# Designing a nanobody against an archaeal RelE/StbE toxin

The target is an archaeal mRNA interferase of the RelE/StbE family, the toxin half of a type II toxin-antitoxin system. The site is a helical surface and a neighbouring strand, with hydrophobic side chains bordered by charged and polar ones.

Target sequence: MKYKIKTTKPFEKDFKNSNKNIREIAINKIEKLRNNPHSFKRLHGSLKGKYSLRVGEYRIVYAIDDDKKEVILYCLSHRKKVYERV

Starting nanobody: QVQLVESGGGLVQAGGSLRLSCAASGSILIFPSRGWYRQAPGKERELVAAITSQGDTKYADSVKGRFTISRDNAKNTVYLQMNSLKPEDTAVYYCNFKEYLIRDGSFDIYSYWGKGTPVTVSS

All structures and binding effects here are computed, so however plausible they look, none has been measured. Numbering runs sequentially along each chain, without an antibody numbering scheme.

The binder's CDR3 loop pairs its backbone with the target strand at I5 and T7, while CDR1 and CDR2 meet the helical surface around target E24 and I27. Each round makes substitutions in the parent sequence, the best binder so far, and compares the variant with it.

## The hydrophobic patch and its rim

Round 1. If the binder carries F107->W, does its predicted binding get stronger?

Prediction: Yes, and the variant becomes the parent sequence. Like phenylalanine, tryptophan pairs its backbone with target I5 and packs against target I5, T7, F11, F15, I27 and I30. It also hydrogen-bonds to target E31. Some neighbouring contacts shift, but the likely advantage is a ring that covers the hydrophobic patch while offering an NH to the acid beside it.

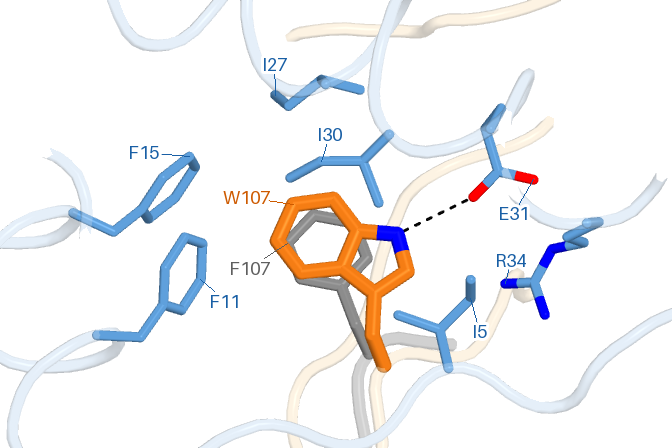
F107->W among target I5, F11, F15, I27, I30 and E31, with the old side chain gray, the new one orange and target residues blue. Only one of the repeated predictions is pictured each time, with dashes for its possible hydrogen bonds; a bond that most other predictions lack is treated as absent in the text.

Round 2. Is the variant with I30->Y and S53->V preferred over the parent sequence?

Prediction: No, the parent is expected to bind better. In the parent, binder I30 rests on target E24 and I27, and binder S53 hydrogen-bonds to target N28. Valine has no hydroxyl for that bond, but the variant yields no reliable pose, and this round cannot separate the substitutions.

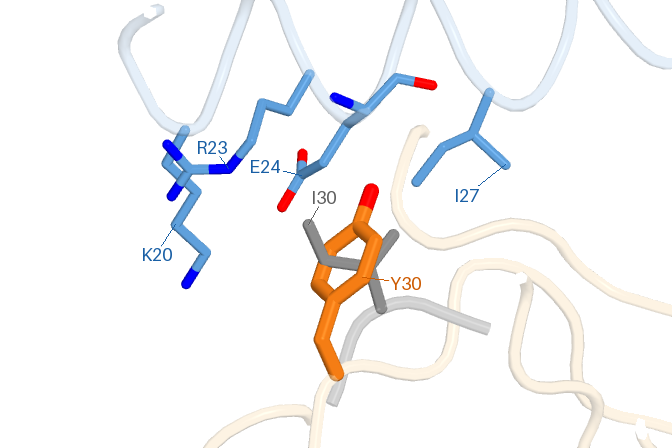
I30->Y near target R23, E24 and I27.

Round 3. Does P32->L enhance predicted affinity?

Prediction: No, it is comparable, and the parent stays. Proline touches only target I27, whereas leucine also reaches N28 and E31. Binder I30 gains target R23, but binder G105 loses a hydrogen bond to target T7, so gains and losses may cancel.

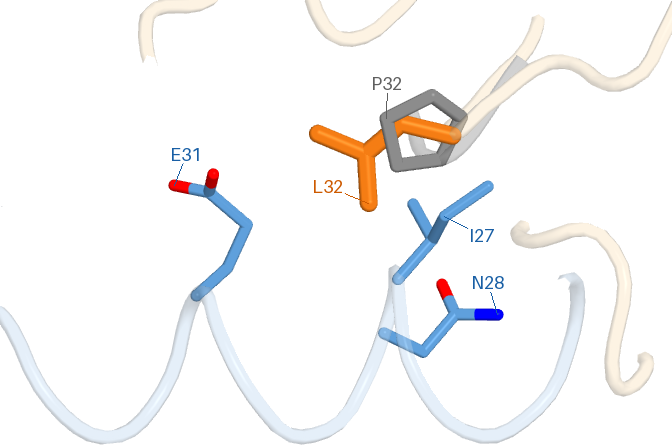
P32->L beside target I27, N28 and E31.

Round 4. Which is modelled to bind more tightly, the parent sequence or the variant with Y100->N and D104->A?

Prediction: Neither, so the parent stays. Asparagine keeps tyrosine's contact with target I27 but loses F15, which binder I102 picks up. Position 104 only grazes target K6 with either side chain. Neither the ring nor the charge appears essential.

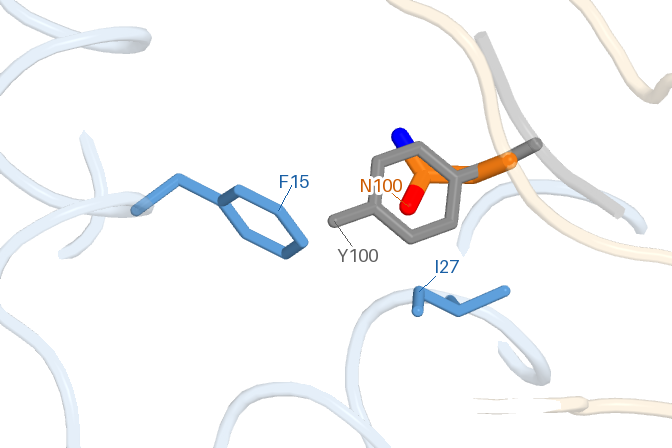
Y100->N with target F15 and I27.

Round 5. Consider Q54->T with W107->F. Does the pair raise, lower or preserve predicted binding?

Prediction: It lowers it and is dropped. Phenylalanine gives up the hydrogen bond to target E31 and the contact with F11. Threonine loses glutamine's packing on target N28, and binder S53 loses its bond there too. Round 1 implicates the reversal at 107, though T54 may contribute.

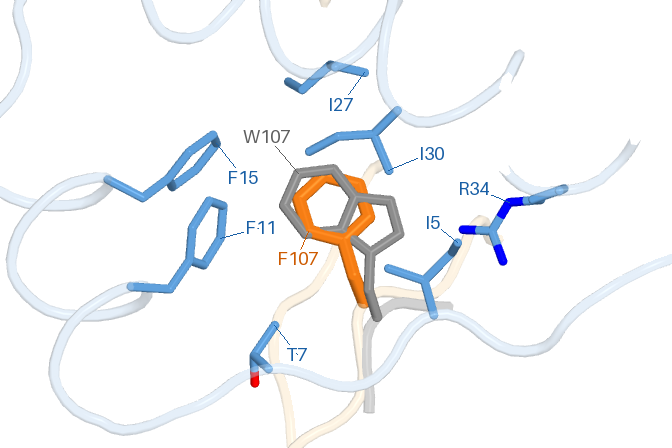
W107->F among target I5, F11, F15, I27 and I30.

Round 6. Should we worry that I30->T with S106->R might damage binding?

Prediction: Yes, binding is expected to worsen, so the parent stays. Threonine keeps isoleucine's contacts with target E24 and I27. Arginine loses serine's hydrogen bond to target K6 and merely brushes the strand, while binder G105 loses a bond to target T7. A positive charge beside lysine is a plausible cause, but it is not tested alone.

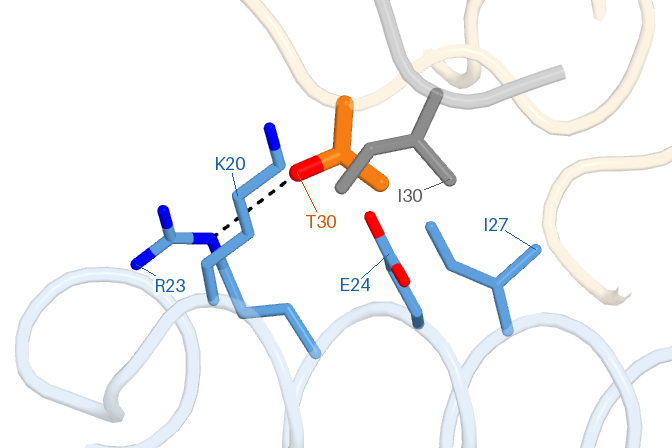
I30->T near target R23, E24 and I27.

## CDR3 and CDR2 along the helices

Round 7. If the binder carries Y100->W and I102->V, does its predicted binding get stronger?

Prediction: No, it weakens greatly, and the pair is dropped. In the parent, binder Y100 lies against target F15 and I27, and binder I102 against target E12. The variant has no dependable pose. Tryptophan may crowd the patch, or the shorter valine may support the loop less well.

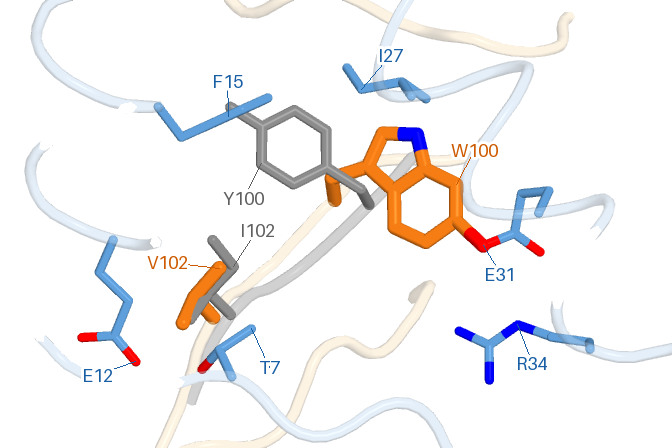
Y100->W and I102->V near target E12, F15, I27 and E31.

Round 8. Is the variant with D104->S and W107->D preferred over the parent sequence?

Prediction: No, the parent is expected to bind far better. The variant cannot be placed with confidence. Binder D104 hardly meets the target, so suspicion falls on 107, where aspartate would remove the ring from the hydrophobic patch and bring a negative charge near target E31.

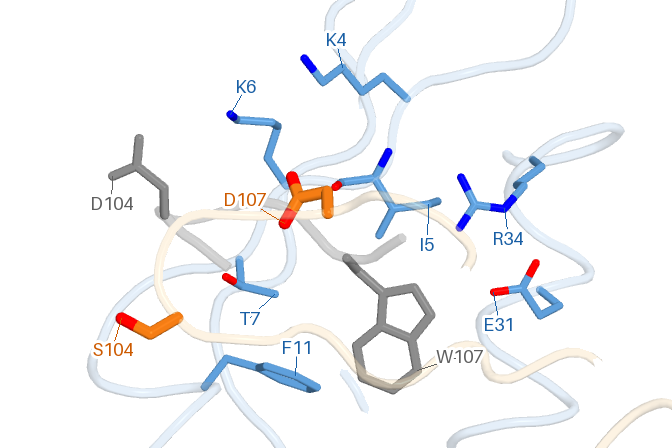
W107->D and D104->S laid onto the parent's pose, near target I5, K6, F11 and E31.

Round 9. Does I109->V enhance predicted affinity?

Prediction: No, it is comparable, and the parent stays. Both side chains pack on target E31, so isoleucine's extra carbon seems to add little.

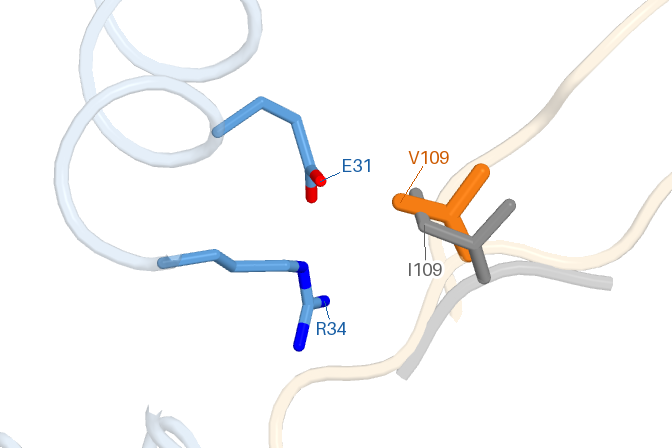
I109->V beside target E31 and R34.

Round 10. Which is modelled to bind more tightly, the parent sequence or the S53->Y variant?

Prediction: The parent, by a wide margin. Serine hydrogen-bonds to target N28, while the tyrosine variant finds no credible pose. Tyrosine also has a hydroxyl, but its ring probably carries it too far out and crowds the helix.

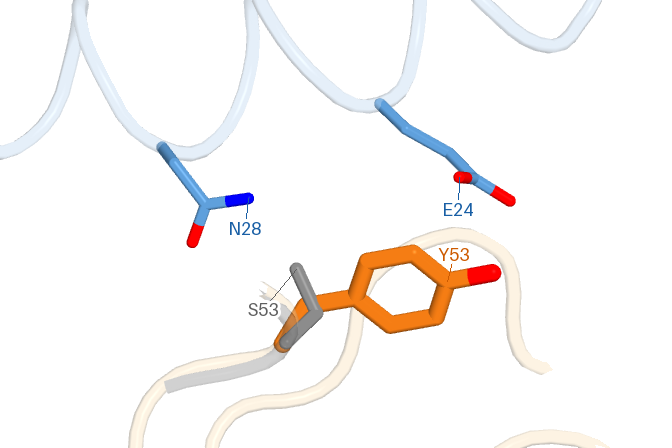
S53->Y laid onto the parent's pose, near target E24 and N28.

Round 11. Consider Y100->I with I109->V. Does the pair raise, lower or preserve predicted binding?

Prediction: It raises it, and both substitutions enter the parent sequence. I100 keeps target I27 and leaves F15 to binder I102, while V109 only skims target E31 and R34. Since I109->V alone is neutral, I100 is the likelier source, perhaps because a compact hydrophobic side chain suits target I27. The contacts alone do not explain the gain, as N100 gives much the same pattern in round 4.

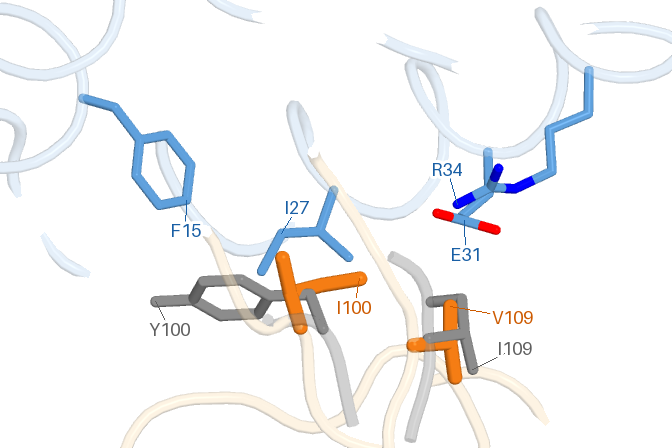
Y100->I and I109->V with target F15, I27, E31 and R34.

## CDR1 and the polar borders

Round 12. Is there reason to fear that I30->Y might harm binding?

Prediction: No, it is expected to enhance binding, and it joins the parent sequence. Tyrosine keeps target R23 and I27 and trades E24 for F15, while binder Q54 gains target I25. The longer aromatic side chain probably helps by reaching the hydrophobic patch. This points to S53->V as the trouble in round 2, although the parent has changed since.

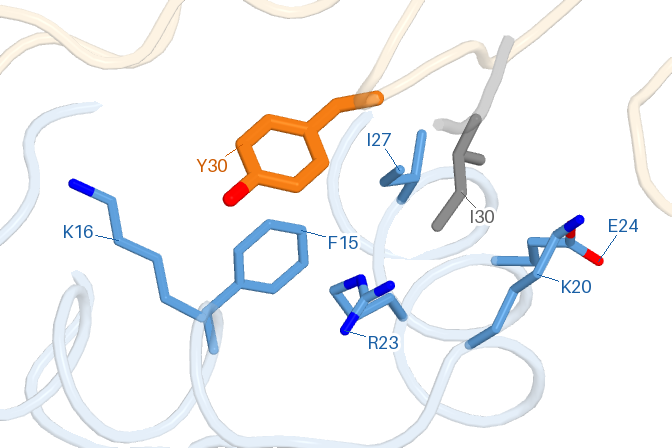
I30->Y near target F15, R23, E24 and I27.

Round 13. If the binder carries Q54->V and S106->I, does its predicted binding get stronger?

Prediction: No, it weakens sharply, and the parent stays. Valine packs on target I25 and N28 but lacks glutamine's hydrogen bond to E24. Isoleucine loses serine's bond to target K6 and scarcely touches the strand. Both replace polar side chains with hydrophobic ones, and either could be responsible.

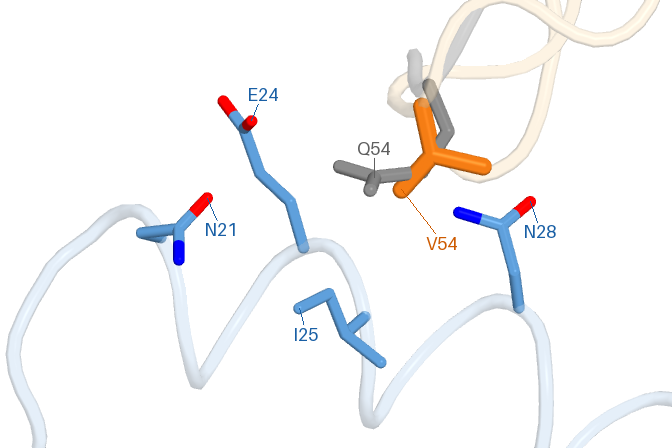
Q54->V beside target E24, I25 and N28.

Round 14. Is the variant with S53->E and I102->V preferred over the parent sequence?

Prediction: No, the parent is expected to bind much better. Glutamate replaces the hydrogen bond to target N28 with a negative charge close to target E24. Valine retains target E12 and F15, though binder Y30 loses target F15 and binder S106 loses target K6. Repulsion is a likely cause, but I102->V also appears in round 7 and cannot be cleared.

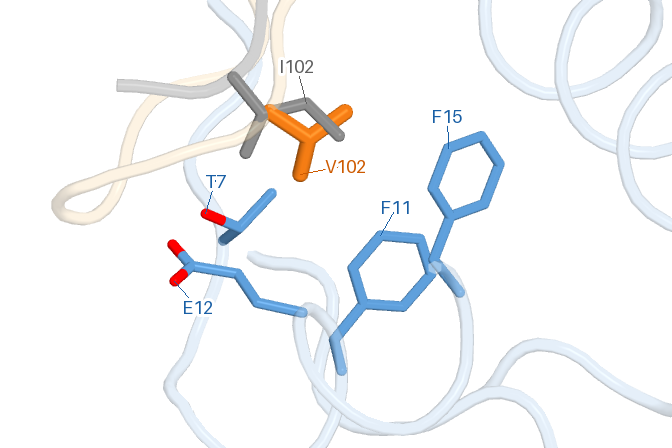
I102->V near target T7, F11, E12 and F15.

Round 15. Do P32->F and D108->Y together enhance predicted affinity?

Prediction: Yes, and both enter the parent sequence. Phenylalanine extends proline's contact with target I27 to N28 and E31, and binder T52 gains a hydrogen bond to target N28. Position 108 only grazes target R34, before and after. Leucine at 32 reaches the same residues without benefit in round 3, so the flat ring may fit better, though the pair is not separated here.

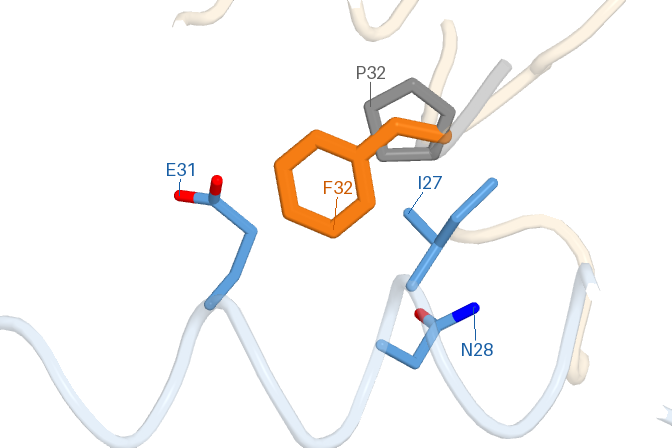
P32->F against target I27, N28 and E31.

Round 16. Which is modelled to bind more tightly, the parent sequence or the variant with Q54->V and Y108->D?

Prediction: They look equivalent, and the parent stays. Valine keeps glutamine's packing on target I25 and N28 and adds E24. Aspartate, like tyrosine, hardly meets target R34. That 108 can revert without apparent cost suggests F32 supplies the gain in round 15.

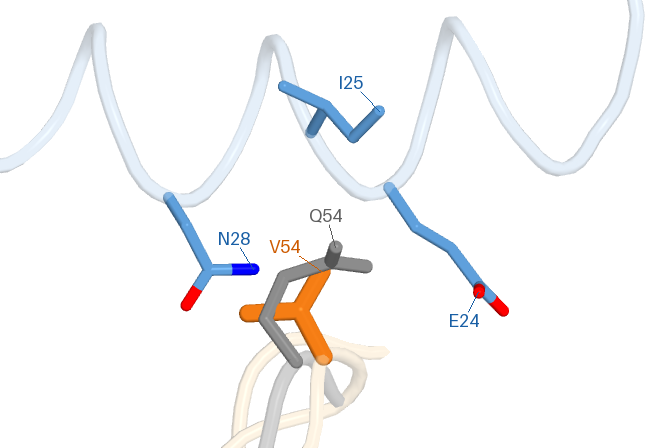
Q54->V with target E24, I25 and N28.

Round 17. Consider S106->E with Y108->D. Does the pair raise, lower or preserve predicted binding?

Prediction: It preserves it, and the parent stays. Glutamate replaces serine's hydrogen bond to target K6 with a salt bridge, while 108 remains peripheral. The charge pair may gain little because both partners give up contact with water.

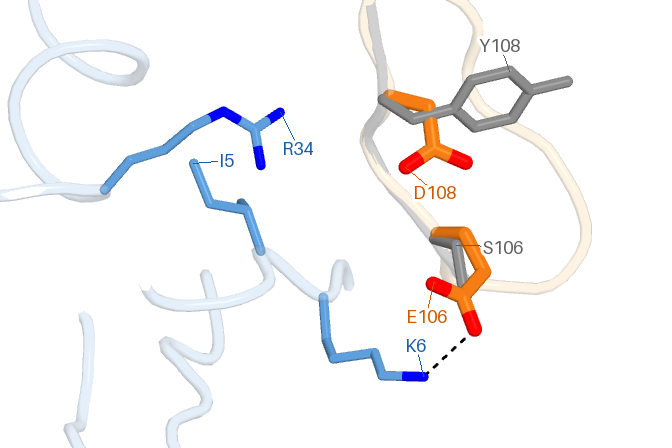
S106->E and Y108->D near target I5, K6 and R34.

Round 18. Should we worry that Q54->V with S106->E might disrupt binding?

Prediction: No, binding is expected to stay about the same, and the parent is kept. Valine again covers target E24, I25 and N28. Glutamate now packs on target K4, so the bond to K6 seems dispensable. Two neutral results with V54 make I106 the stronger suspect in round 13, although Q54 makes different contacts in that earlier parent.

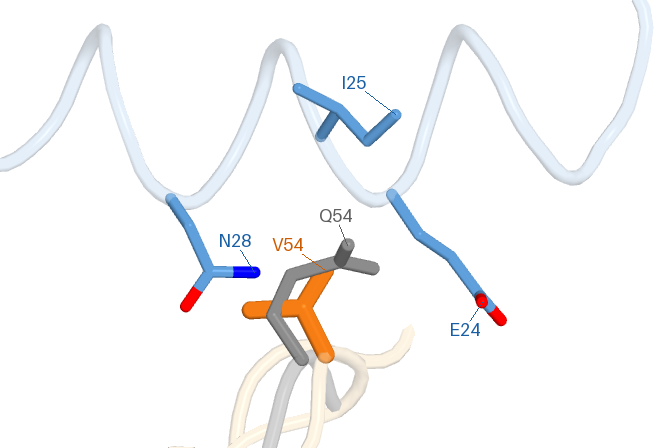
Q54->V alongside target E24, I25 and N28.

## The whole interface

The best design carries I30->Y, P32->F, Y100->I, F107->W, D108->Y and I109->V. It is predicted to bind far better than the starting nanobody, with a confidently modelled interface.

Final sequence: QVQLVESGGGLVQAGGSLRLSCAASGSILYFFSRGWYRQAPGKERELVAAITSQGDTKYADSVKGRFTISRDNAKNTVYLQMNSLKPEDTAVYYCNFKEILIRDGSWYVYSYWGKGTPVTVSS

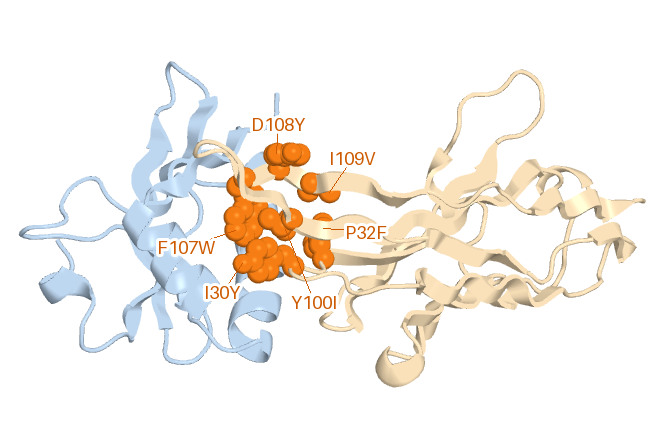
The final complex, with the target pale blue, the binder pale orange and side chains that differ from the start as orange spheres.

The predictions favor tryptophan at binder 107, covering target I5, F11, F15, I27 and I30 and hydrogen-bonding to E31, with the backbone at binder 105 and 107 paired to the target strand. Around it, they favor tyrosine at 30 against target F15 and R23, phenylalanine at 32 along target I27, N28 and E31, and isoleucines at 100 and 102 against target I27 and F15, respectively.

Binder 53 does best as a small serine bonded to target N28, and 106 accepts serine or glutamate beside the strand's lysines. Binder 54, 104, 108 and 109 tolerate some change.

The predictions argue against tyrosine at 53 and phenylalanine at 107. With less certainty, because they are tested only in pairs, they also disfavor valine or glutamate at 53, tryptophan at 100, valine at 102, arginine or isoleucine at 106, and aspartate at 107.